# Designing a minibinder against ribosomal RNA large subunit methyltransferase H

The target is ribosomal RNA large subunit methyltransferase H from Alphaproteobacteria.

Target sequence: MKIKIIAFGKFKNSQEYRQIFEYYKKRINFDIKLIELKSLLKPKKLEKEKDEIKKYINNNEFTLAMDSRGEKIDSESFSKLLFQTFSGGFKVINFVIGSEEGLDTEIKKSFKCISFGNFTWPHLLVRVMLIEQIYRALEIKKKSNYHK

Starting binder sequence: MSLELKAIERMMEIWREFKKADKKRRKELRKELEDLKEYLKKKGIYTDFLKSLIERIKDIMEEISQ

In silico complex, binder last:
């Protein structure tokens, strides 16, 4: 089982967010790859960023886009989705997180879009929330008390 | 800036100052983090994510103190 998190922006000036991300990553017992892409400049920023994302996605992998207008998903449903996707034969799940301006429309049309509800976070924090939700999904599967 | 973002930035400032602070200032910073937690609860924005973030920062502050 492997998860790739494909996100624009680097933790470079956000060492605290990196430390929190790594805290959860260390506690996840399968392979998590954070792929940090450089946020691109106008014009055609979103189109260019779409092209970069596609270099890291294979056609035999399951891909989800993080989008505030996507399907609202709670932690229990997210845990189900995650583990049902792996048991359904996928070896890799990709999560795609756009830059400050979001994701190109083609990406949002090509992949299932999800949101963790009242999601108002800056793009650098989206990946931190995501890895916490992945960790929470593990704890829900184990029926631990973390999710209370 | 949203209340959630202001709260997160204050949490990060508390953490950064805690690293450099003496024992007396560290006690004040722990109280500030607790006050921030109660503020978020009163505003109805103490989400699972913000709770987990505060809990992680408390763990780091404890590790630094040892």

All structures and binding outcomes described here come from computation, and none has been measured in an experiment.

## Position 49 and other sites on binder helices 1 and 3

Problem: The starting binder is the baseline. What happens when its Met12, in helix 1, goes to Tyr and its Phe49, in helix 3, goes to Leu?

Solution: Predicted affinity falls. The edits add an aromatic ring to one helix and remove one from the other. Neither this design nor the baseline can be placed reliably on the target, so no contact explains the drop.

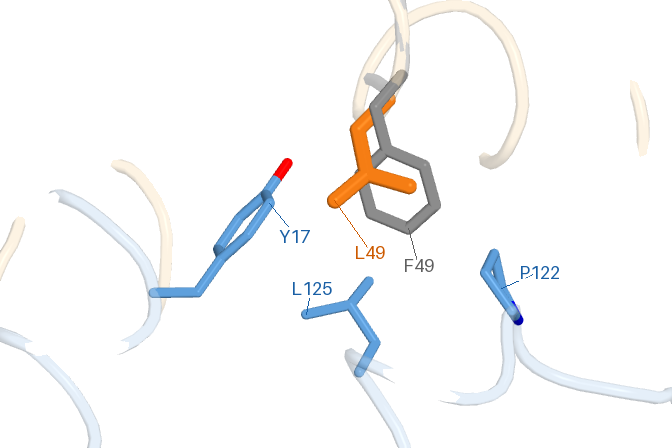
Phe49 to Leu near target Tyr17, Pro122 and Leu125, with the old binder laid onto the new pose, the old side chain gray, the new one orange and target residues blue. The close-ups each come from a single predicted structure, whose polar contacts are dashed; some don't hold up in repeat predictions, and the text doesn't count them.

Problem: How does the binder fare with Phe49 to Gln and Asp59 to Phe, both in helix 3?

Solution: It is predicted to bind worse. A hydrophobic position turns polar and a charged one turns hydrophobic, but the binding mode stays uncertain and neither edit can be singled out.

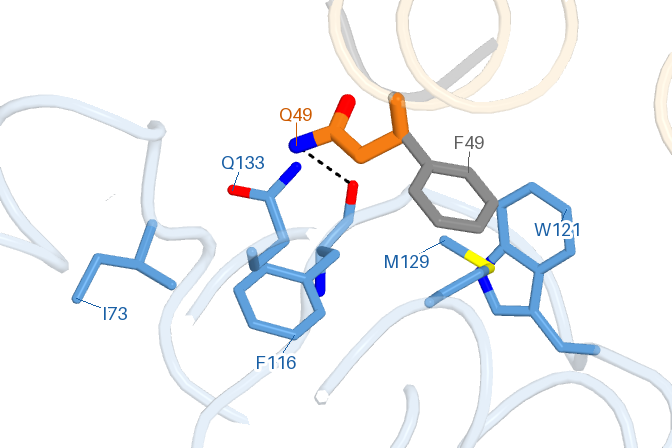
Phe49 to Gln with target Phe116, Trp121, Met129 and Gln133, the old binder laid onto the new pose.

Problem: What is the effect of shortening two binder side chains, Ile8 to Val in helix 1 and Leu53 to Val in helix 3?

Solution: Predicted affinity drops. Valine offers less hydrophobic surface and favors helices less than leucine does. Either could matter, though there is no trustworthy interface to check this against.

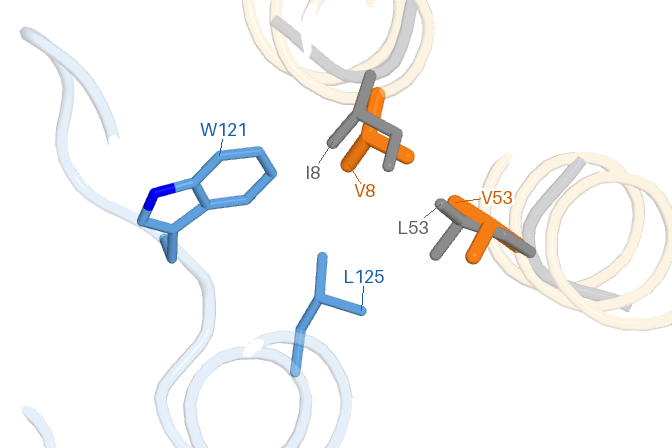
Ile8 to Val and Leu53 to Val with target Trp121 and Leu125, the old binder laid onto the new pose.

Problem: Binder Phe49 goes to Trp and Ser52 to Gly, about a turn apart in helix 3. What follows?

Solution: The design is predicted to bind worse. It gains a larger ring and loses a hydroxyl, and glycine tends to loosen a helix. Its position on the target remains unresolved, as does the cause of the loss.

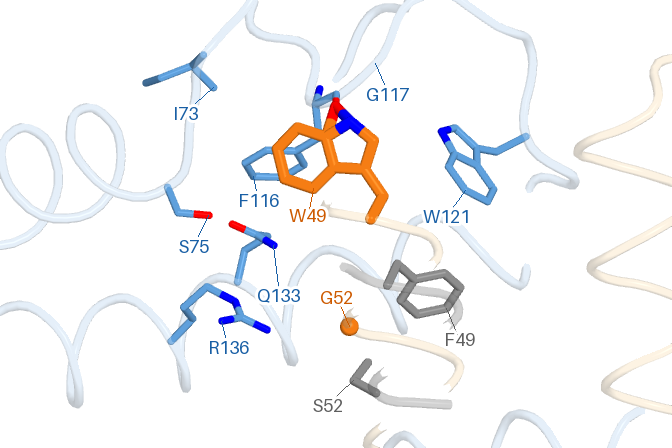
Phe49 to Trp and Ser52 to Gly with target residues including Phe116, Trp121, Gln133 and Arg136.

Problem: What do the adjacent binder edits Phe49 to Lys and Leu50 to Phe do?

Solution: Predicted affinity falls. The aromatic ring moves along by one residue, which points it in a different direction around the helix, and a positive charge takes its place. No dependable contacts emerge to account for the result.

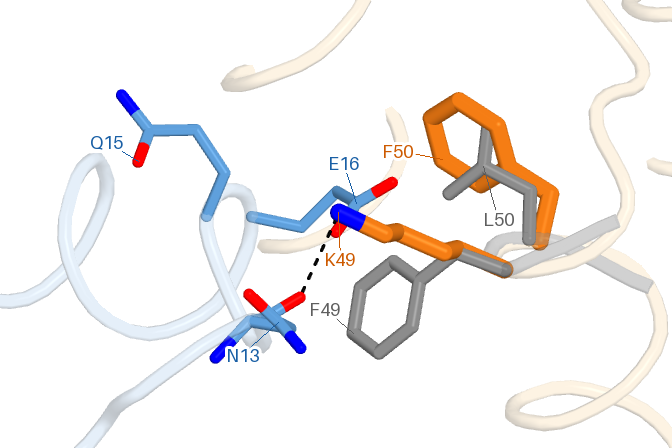
Phe49 to Lys and Leu50 to Phe with target Asn13, Gln15 and Glu16, the old binder laid onto the new pose.

Problem: How does Leu53 to Gly, alone in binder helix 3, compare with the baseline?

Solution: It is predicted to bind worse. Glycine removes the hydrophobic side chain and makes the backbone more flexible. Both are plausible costs, but the docking is too uncertain to confirm either.

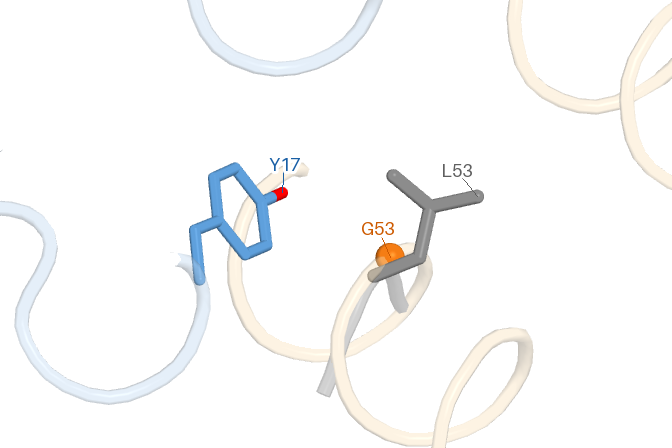
Leu53 to Gly with target Tyr17, the old binder laid onto the new pose.

Problem: What happens with binder Phe49 to Asp as the only edit?

Solution: Predicted affinity goes down, and the binder still has no well-defined place on the target. This design isolates position 49, and it suggests that the ring serves better there than a short, charged side chain. The earlier losses involving this position are consistent with that reading.

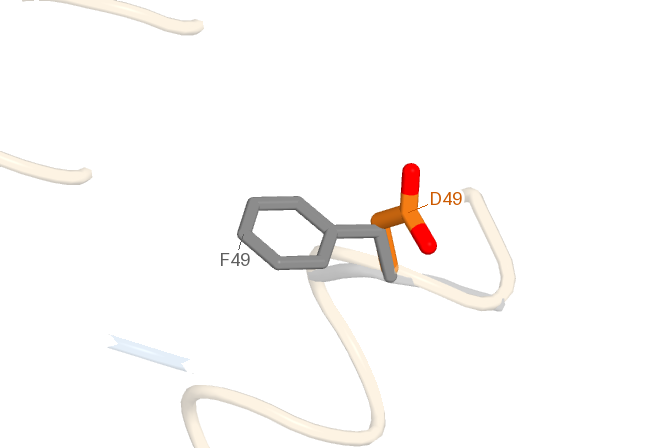
Phe49 to Asp, the old binder laid onto the new pose, with no target residue close enough to draw.

Problem: What comes of Asp48 to Tyr with Leu50 to Met in binder helix 3?

Solution: Predicted affinity stays about the same. Trading a charge for a ring and one hydrophobic side chain for another leaves the binding mode unsettled. The starting sequence remains the baseline.

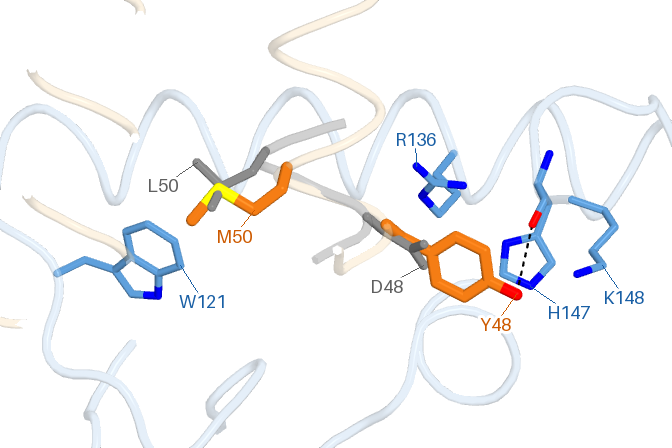
Asp48 to Tyr and Leu50 to Met with target Trp121, Arg136, His147 and Lys148.

## The middle of binder helix 3

Problem: What is the effect of Arg56 to Leu, midway along binder helix 3?

Solution: Predicted affinity rises sharply, and the binder now takes a well-defined position on the target. Binder Leu56 rests against target Ile20, Tyr23 and Tyr24, a hydrophobic and aromatic patch on one helix. Arginine is long and its charge is costly to bury, so a compact nonpolar side chain probably lets the two surfaces meet. Leu56 is carried into the new baseline.

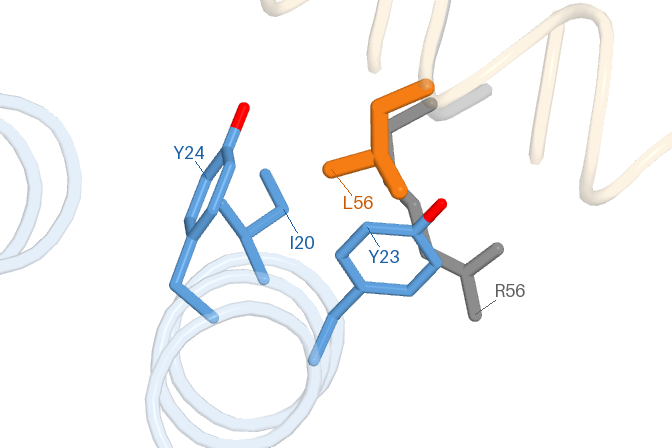
Arg56 to Leu with target Ile20, Tyr23 and Tyr24.

Problem: How does this baseline respond to Ser52 to Asp and Leu56 to Ser, a turn apart in helix 3?

Solution: The design is predicted to bind far worse. Binder Ser52 hydrogen-bonds to target Tyr24 and lies against target Glu132. Asp52 bonds to that tyrosine through the backbone, and adds a salt bridge to target Arg136 and a hydrogen bond to target Tyr146, but it puts a negative charge beside Glu132. Binder Ser56 keeps the contacts with target Tyr23 and Tyr24 and loses Ile20.

Elsewhere, binder Ile8, Ile57 and Asp59 gain contacts, while binder Phe49 leaves target Val128. Charge repulsion and a polar group on the hydrophobic patch may outweigh the gains, although the two edits cannot be separated.

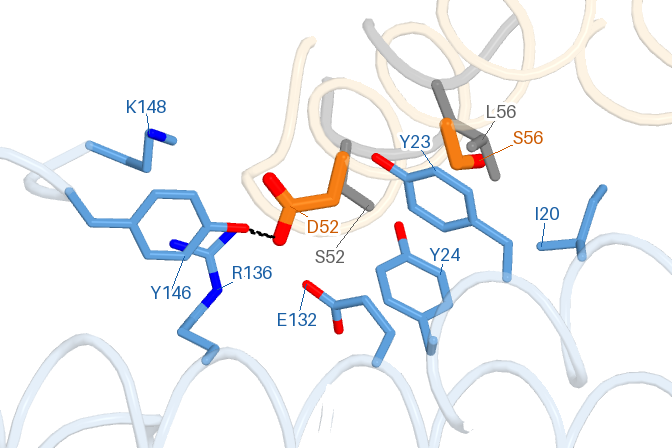
Ser52 to Asp and Leu56 to Ser with target residues including Ile20, Tyr23, Tyr24, Glu132, Arg136 and Tyr146.

Problem: What does Ile57 to Val do in binder helix 3?

Solution: Predicted affinity is essentially unchanged. Neither side chain makes a lasting contact with the target, which probably explains why one methyl group matters so little. The baseline keeps Ile57.

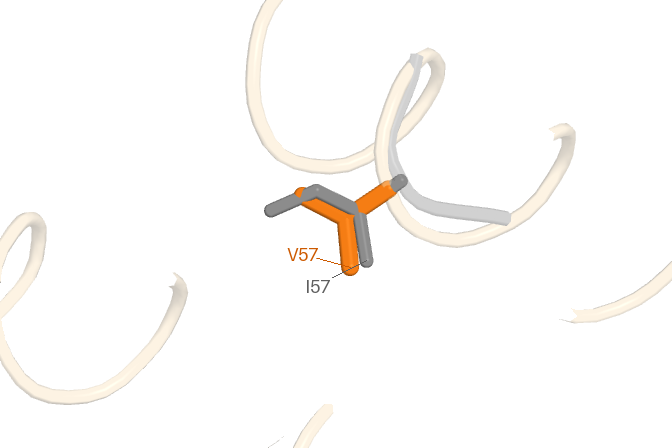
Ile57 to Val, with no target residue close enough to draw.

Problem: What happens when binder Ser52, in the same helix, goes to Leu?

Solution: Predicted affinity falls steeply, and the binder can no longer be placed reliably. Leucine cannot make the serine's hydrogen bond to target Tyr24, and it brings nonpolar bulk to a spot beside target Glu132. Together with the Asp52 design, this suggests a site suited to a small, polar, uncharged residue.

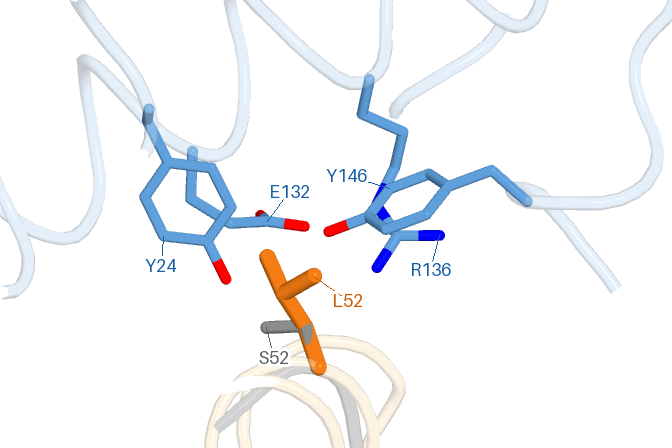
Ser52 to Leu with target Tyr24, Glu132, Arg136 and Tyr146, the variant laid onto the baseline's pose.

## Binder helix 1 and positions 49 to 53

Problem: How does the binder fare with Lys19 to Ile in helix 1 and Lys51 to Arg in helix 3?

Solution: It is predicted to bind much worse, and its placement becomes uncertain. In the baseline, binder Lys19 forms a salt bridge with target Glu16, and binder Lys51 hydrogen-bonds to the backbone of target Lys148. Isoleucine cannot form a salt bridge, whereas arginine keeps the charge but changes its shape. The first is the more drastic chemical change, but either edit could be responsible.

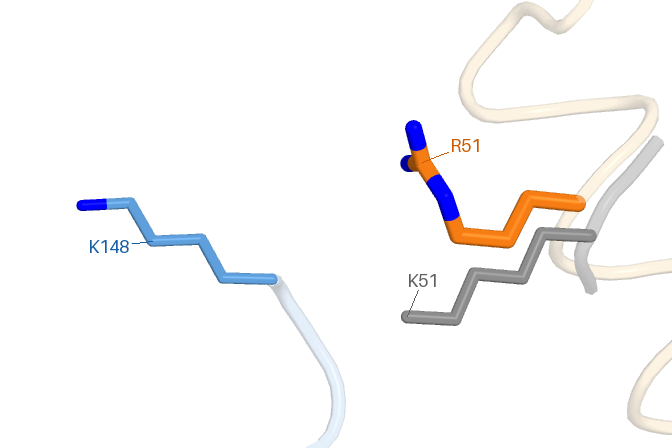
Lys51 to Arg with target Lys148.

Problem: What is the result of Met12 to Asn in binder helix 1?

Solution: Predicted affinity drops a long way, and the defined binding mode is lost. Binder Met12 lies across target Glu16, Tyr17 and Ile20. Asparagine is shorter and polar, so it probably cannot cover this largely nonpolar surface as the flexible methionine does.

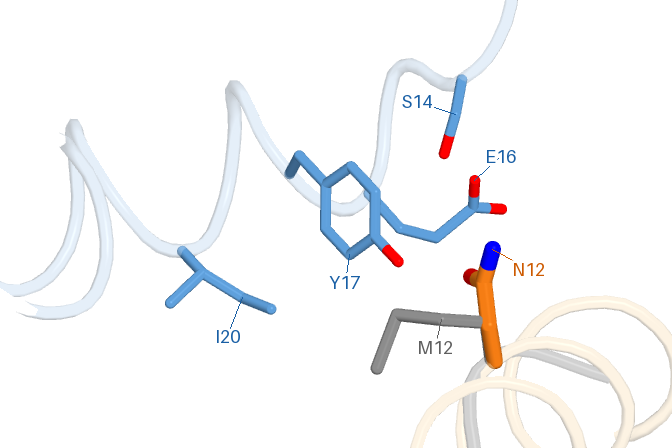
Met12 to Asn with target Ser14, Glu16, Tyr17 and Ile20, the variant laid onto the baseline's pose.

Problem: What follows from Phe49 to Ala and Leu53 to Phe, which move a ring one turn along binder helix 3?

Solution: The design is predicted to bind far worse, with no dependable position on the target. In the baseline, binder Phe49 nestles against target Val128, Met129 and Glu132, and binder Leu53 touches target Ile20. Alanine probably leaves a gap at the first site, while phenylalanine may crowd the second. Their separate costs are unknown.

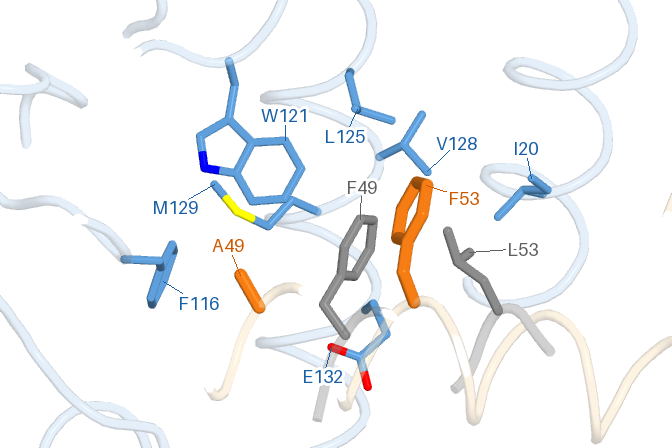
Phe49 to Ala and Leu53 to Phe with target residues including Ile20, Trp121, Val128, Met129 and Glu132.

## The length of binder helix 3, and position 16

Problem: What happens when two neighbors in binder helix 3 shrink, Leu56 to Ala and Ile57 to Val?

Solution: Predicted affinity rises. Of the patch formed by target Ile20, Tyr23 and Tyr24, binder Ala56 touches only Tyr23. Binder Val57 just grazes target Ile20, and binder Leu53 eases away from it. Meanwhile, binder Ser52 gains a backbone hydrogen bond to target Tyr24 and a hydrogen bond to target Glu132, and binder Ile8 reaches target Leu125.

Because Ile57 to Val alone makes no clear difference, Ala56 is the likelier cause. Its small nonpolar side chain may let the helix settle in a way that improves contacts elsewhere. Both edits join the baseline.

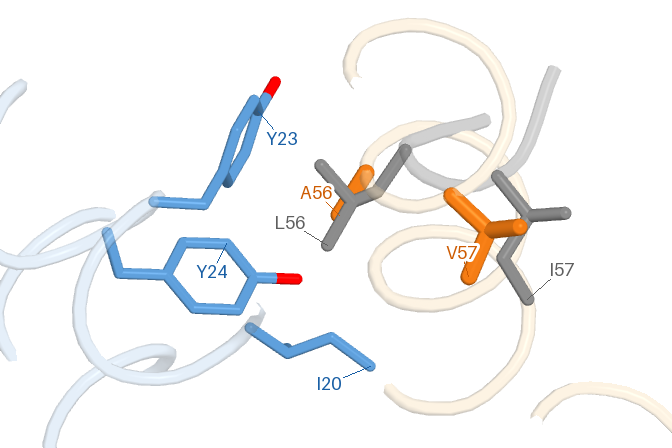
Leu56 to Ala and Ile57 to Val with target Ile20, Tyr23 and Tyr24.

Problem: What is the effect of Asp48 to Tyr and Glu63 to Phe, near opposite ends of binder helix 3?

Solution: The design is predicted to bind worse. Binder Tyr48 keeps the backbone hydrogen bond to target Arg136 and lies against that residue and target His147, but the aspartate's salt bridge with Arg136 is gone. Binder Glu63 pairs with target Arg27, whereas Phe63 finds no stable partner. New contacts from binder Glu4 to target Phe119 and binder Phe49 to target Trp121 do not compensate. The lost charge pairing is a likely cause, though neither edit is isolated.

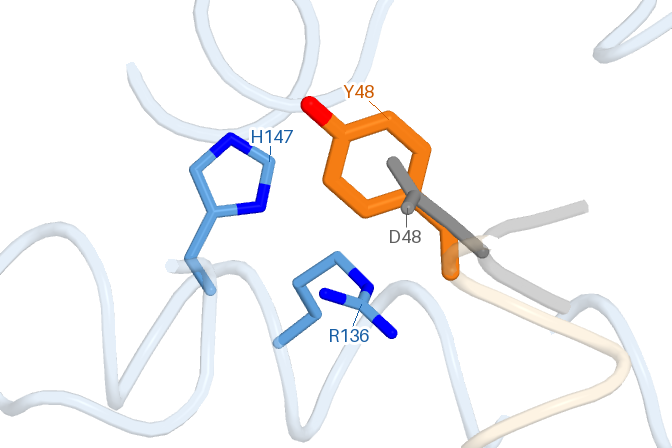
Asp48 to Tyr with target Arg136 and His147.

Problem: How does the binder fare with Arg16 to Lys in helix 1 and Leu53 to Met in helix 3?

Solution: It is predicted to bind better. Binder Lys16 stays against target Glu16, though without the arginine's salt bridge. Binder Leu53 only brushes target Ile20, Tyr24 and Val128, whereas Met53 makes firm contact with Ile20. The unbranched, flexible methionine may fit this space more closely, but the gain belongs to the pair of edits. Both are carried forward.

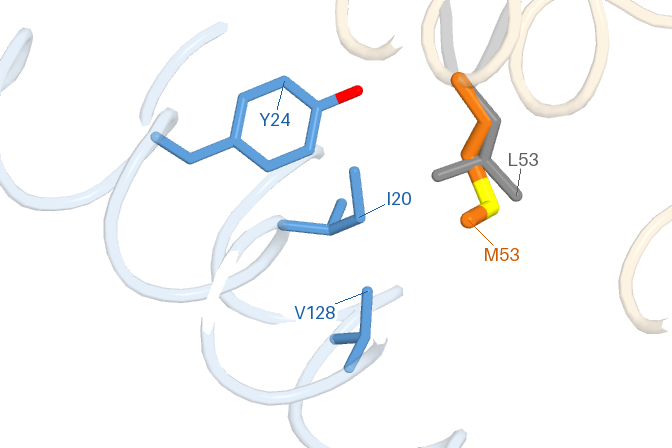
Leu53 to Met with target Ile20, Tyr24 and Val128.

Problem: What comes of enlarging two side chains in binder helix 3, Met53 to Phe and Ala56 to Leu?

Solution: Predicted affinity falls sharply. Binder Phe53 still touches target Ile20, and binder Leu56 extends from target Tyr23 to Ile20 and Tyr24. Binder Glu4 and Trp15 also gain contacts, and binder Ser52 picks up a hydrogen bond to target Arg136. However, Ser52 loses its hydrogen bonds to target Tyr24, and Trp15 loses its bond to target Gln19.

The combined bulk probably shifts the binder enough to disrupt these polar interactions, so touching more of the target need not mean a better fit. The baseline keeps Met53 and Ala56.

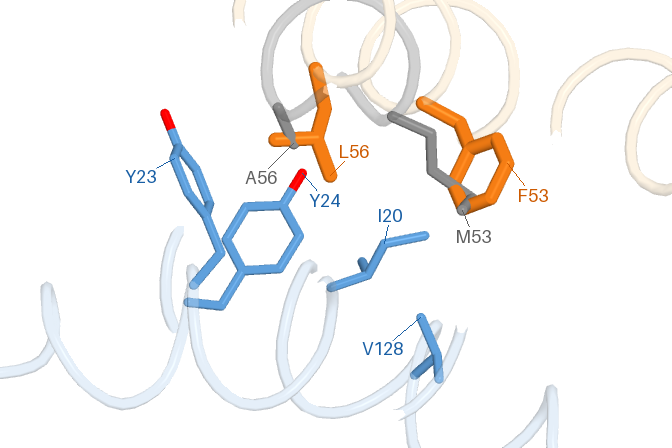
Met53 to Phe and Ala56 to Leu with target Ile20, Tyr23, Tyr24 and Val128.

## What the target wants from a binder

The best design carries Arg16 to Lys, Leu53 to Met, Arg56 to Ala and Ile57 to Val. It is predicted to bind far better than the starting binder, with a well-defined interface.

Final binder sequence: MSLELKAIERMMEIWKEFKKADKKRRKELRKELEDLKEYLKKKGIYTDFLKSMIEAVKDIMEEISQ

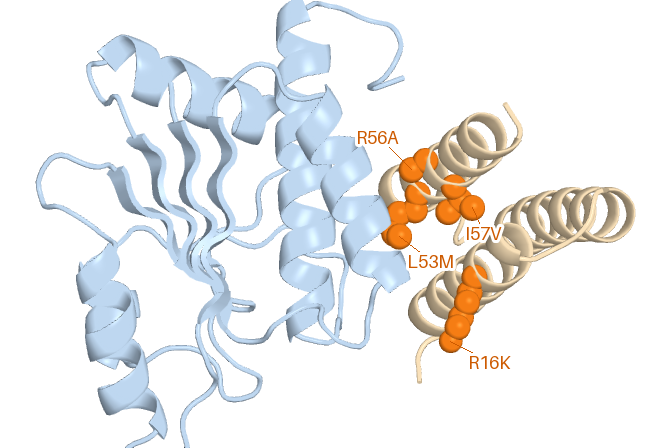
The whole final complex, with the target pale blue, the binder pale orange and the side chains that differ from the start as orange spheres.

The predictions favor a hydrophobic center built from binder helices 1 and 3. Binder Leu5 and Ile8 cover the area around target Trp121, and binder Met12 spans target Glu16, Tyr17 and Ile20. Binder Phe49 supplies a ring against target Trp121, Met129 and Glu132. Near target Ile20 and Tyr23, the favored combination is a flexible hydrophobic residue at binder position 53 and a small nonpolar one at 56, with binder Ile60 also against Tyr23.

Among the polar contacts, the predictions favor a small, neutral hydrogen-bonding residue at binder position 52, where serine reaches target Tyr24, Glu132 and Tyr146. They also favor complementary charges at the edges, with binder Lys19 facing target Glu16 and binder Glu63 facing target Arg27, although these are edited only alongside other positions. Hydrogen bonds link binder Trp15 to target Gln19, binder Asp59 to target Tyr23 and the backbone of binder Asp48 to target Arg136.

The predictions argue against arginine at binder position 56, short polar or charged residues at 12 and 49, nonpolar bulk at 52, and large side chains at 53 and 56 together. An acid at 52, close to target Glu132, is also suspect.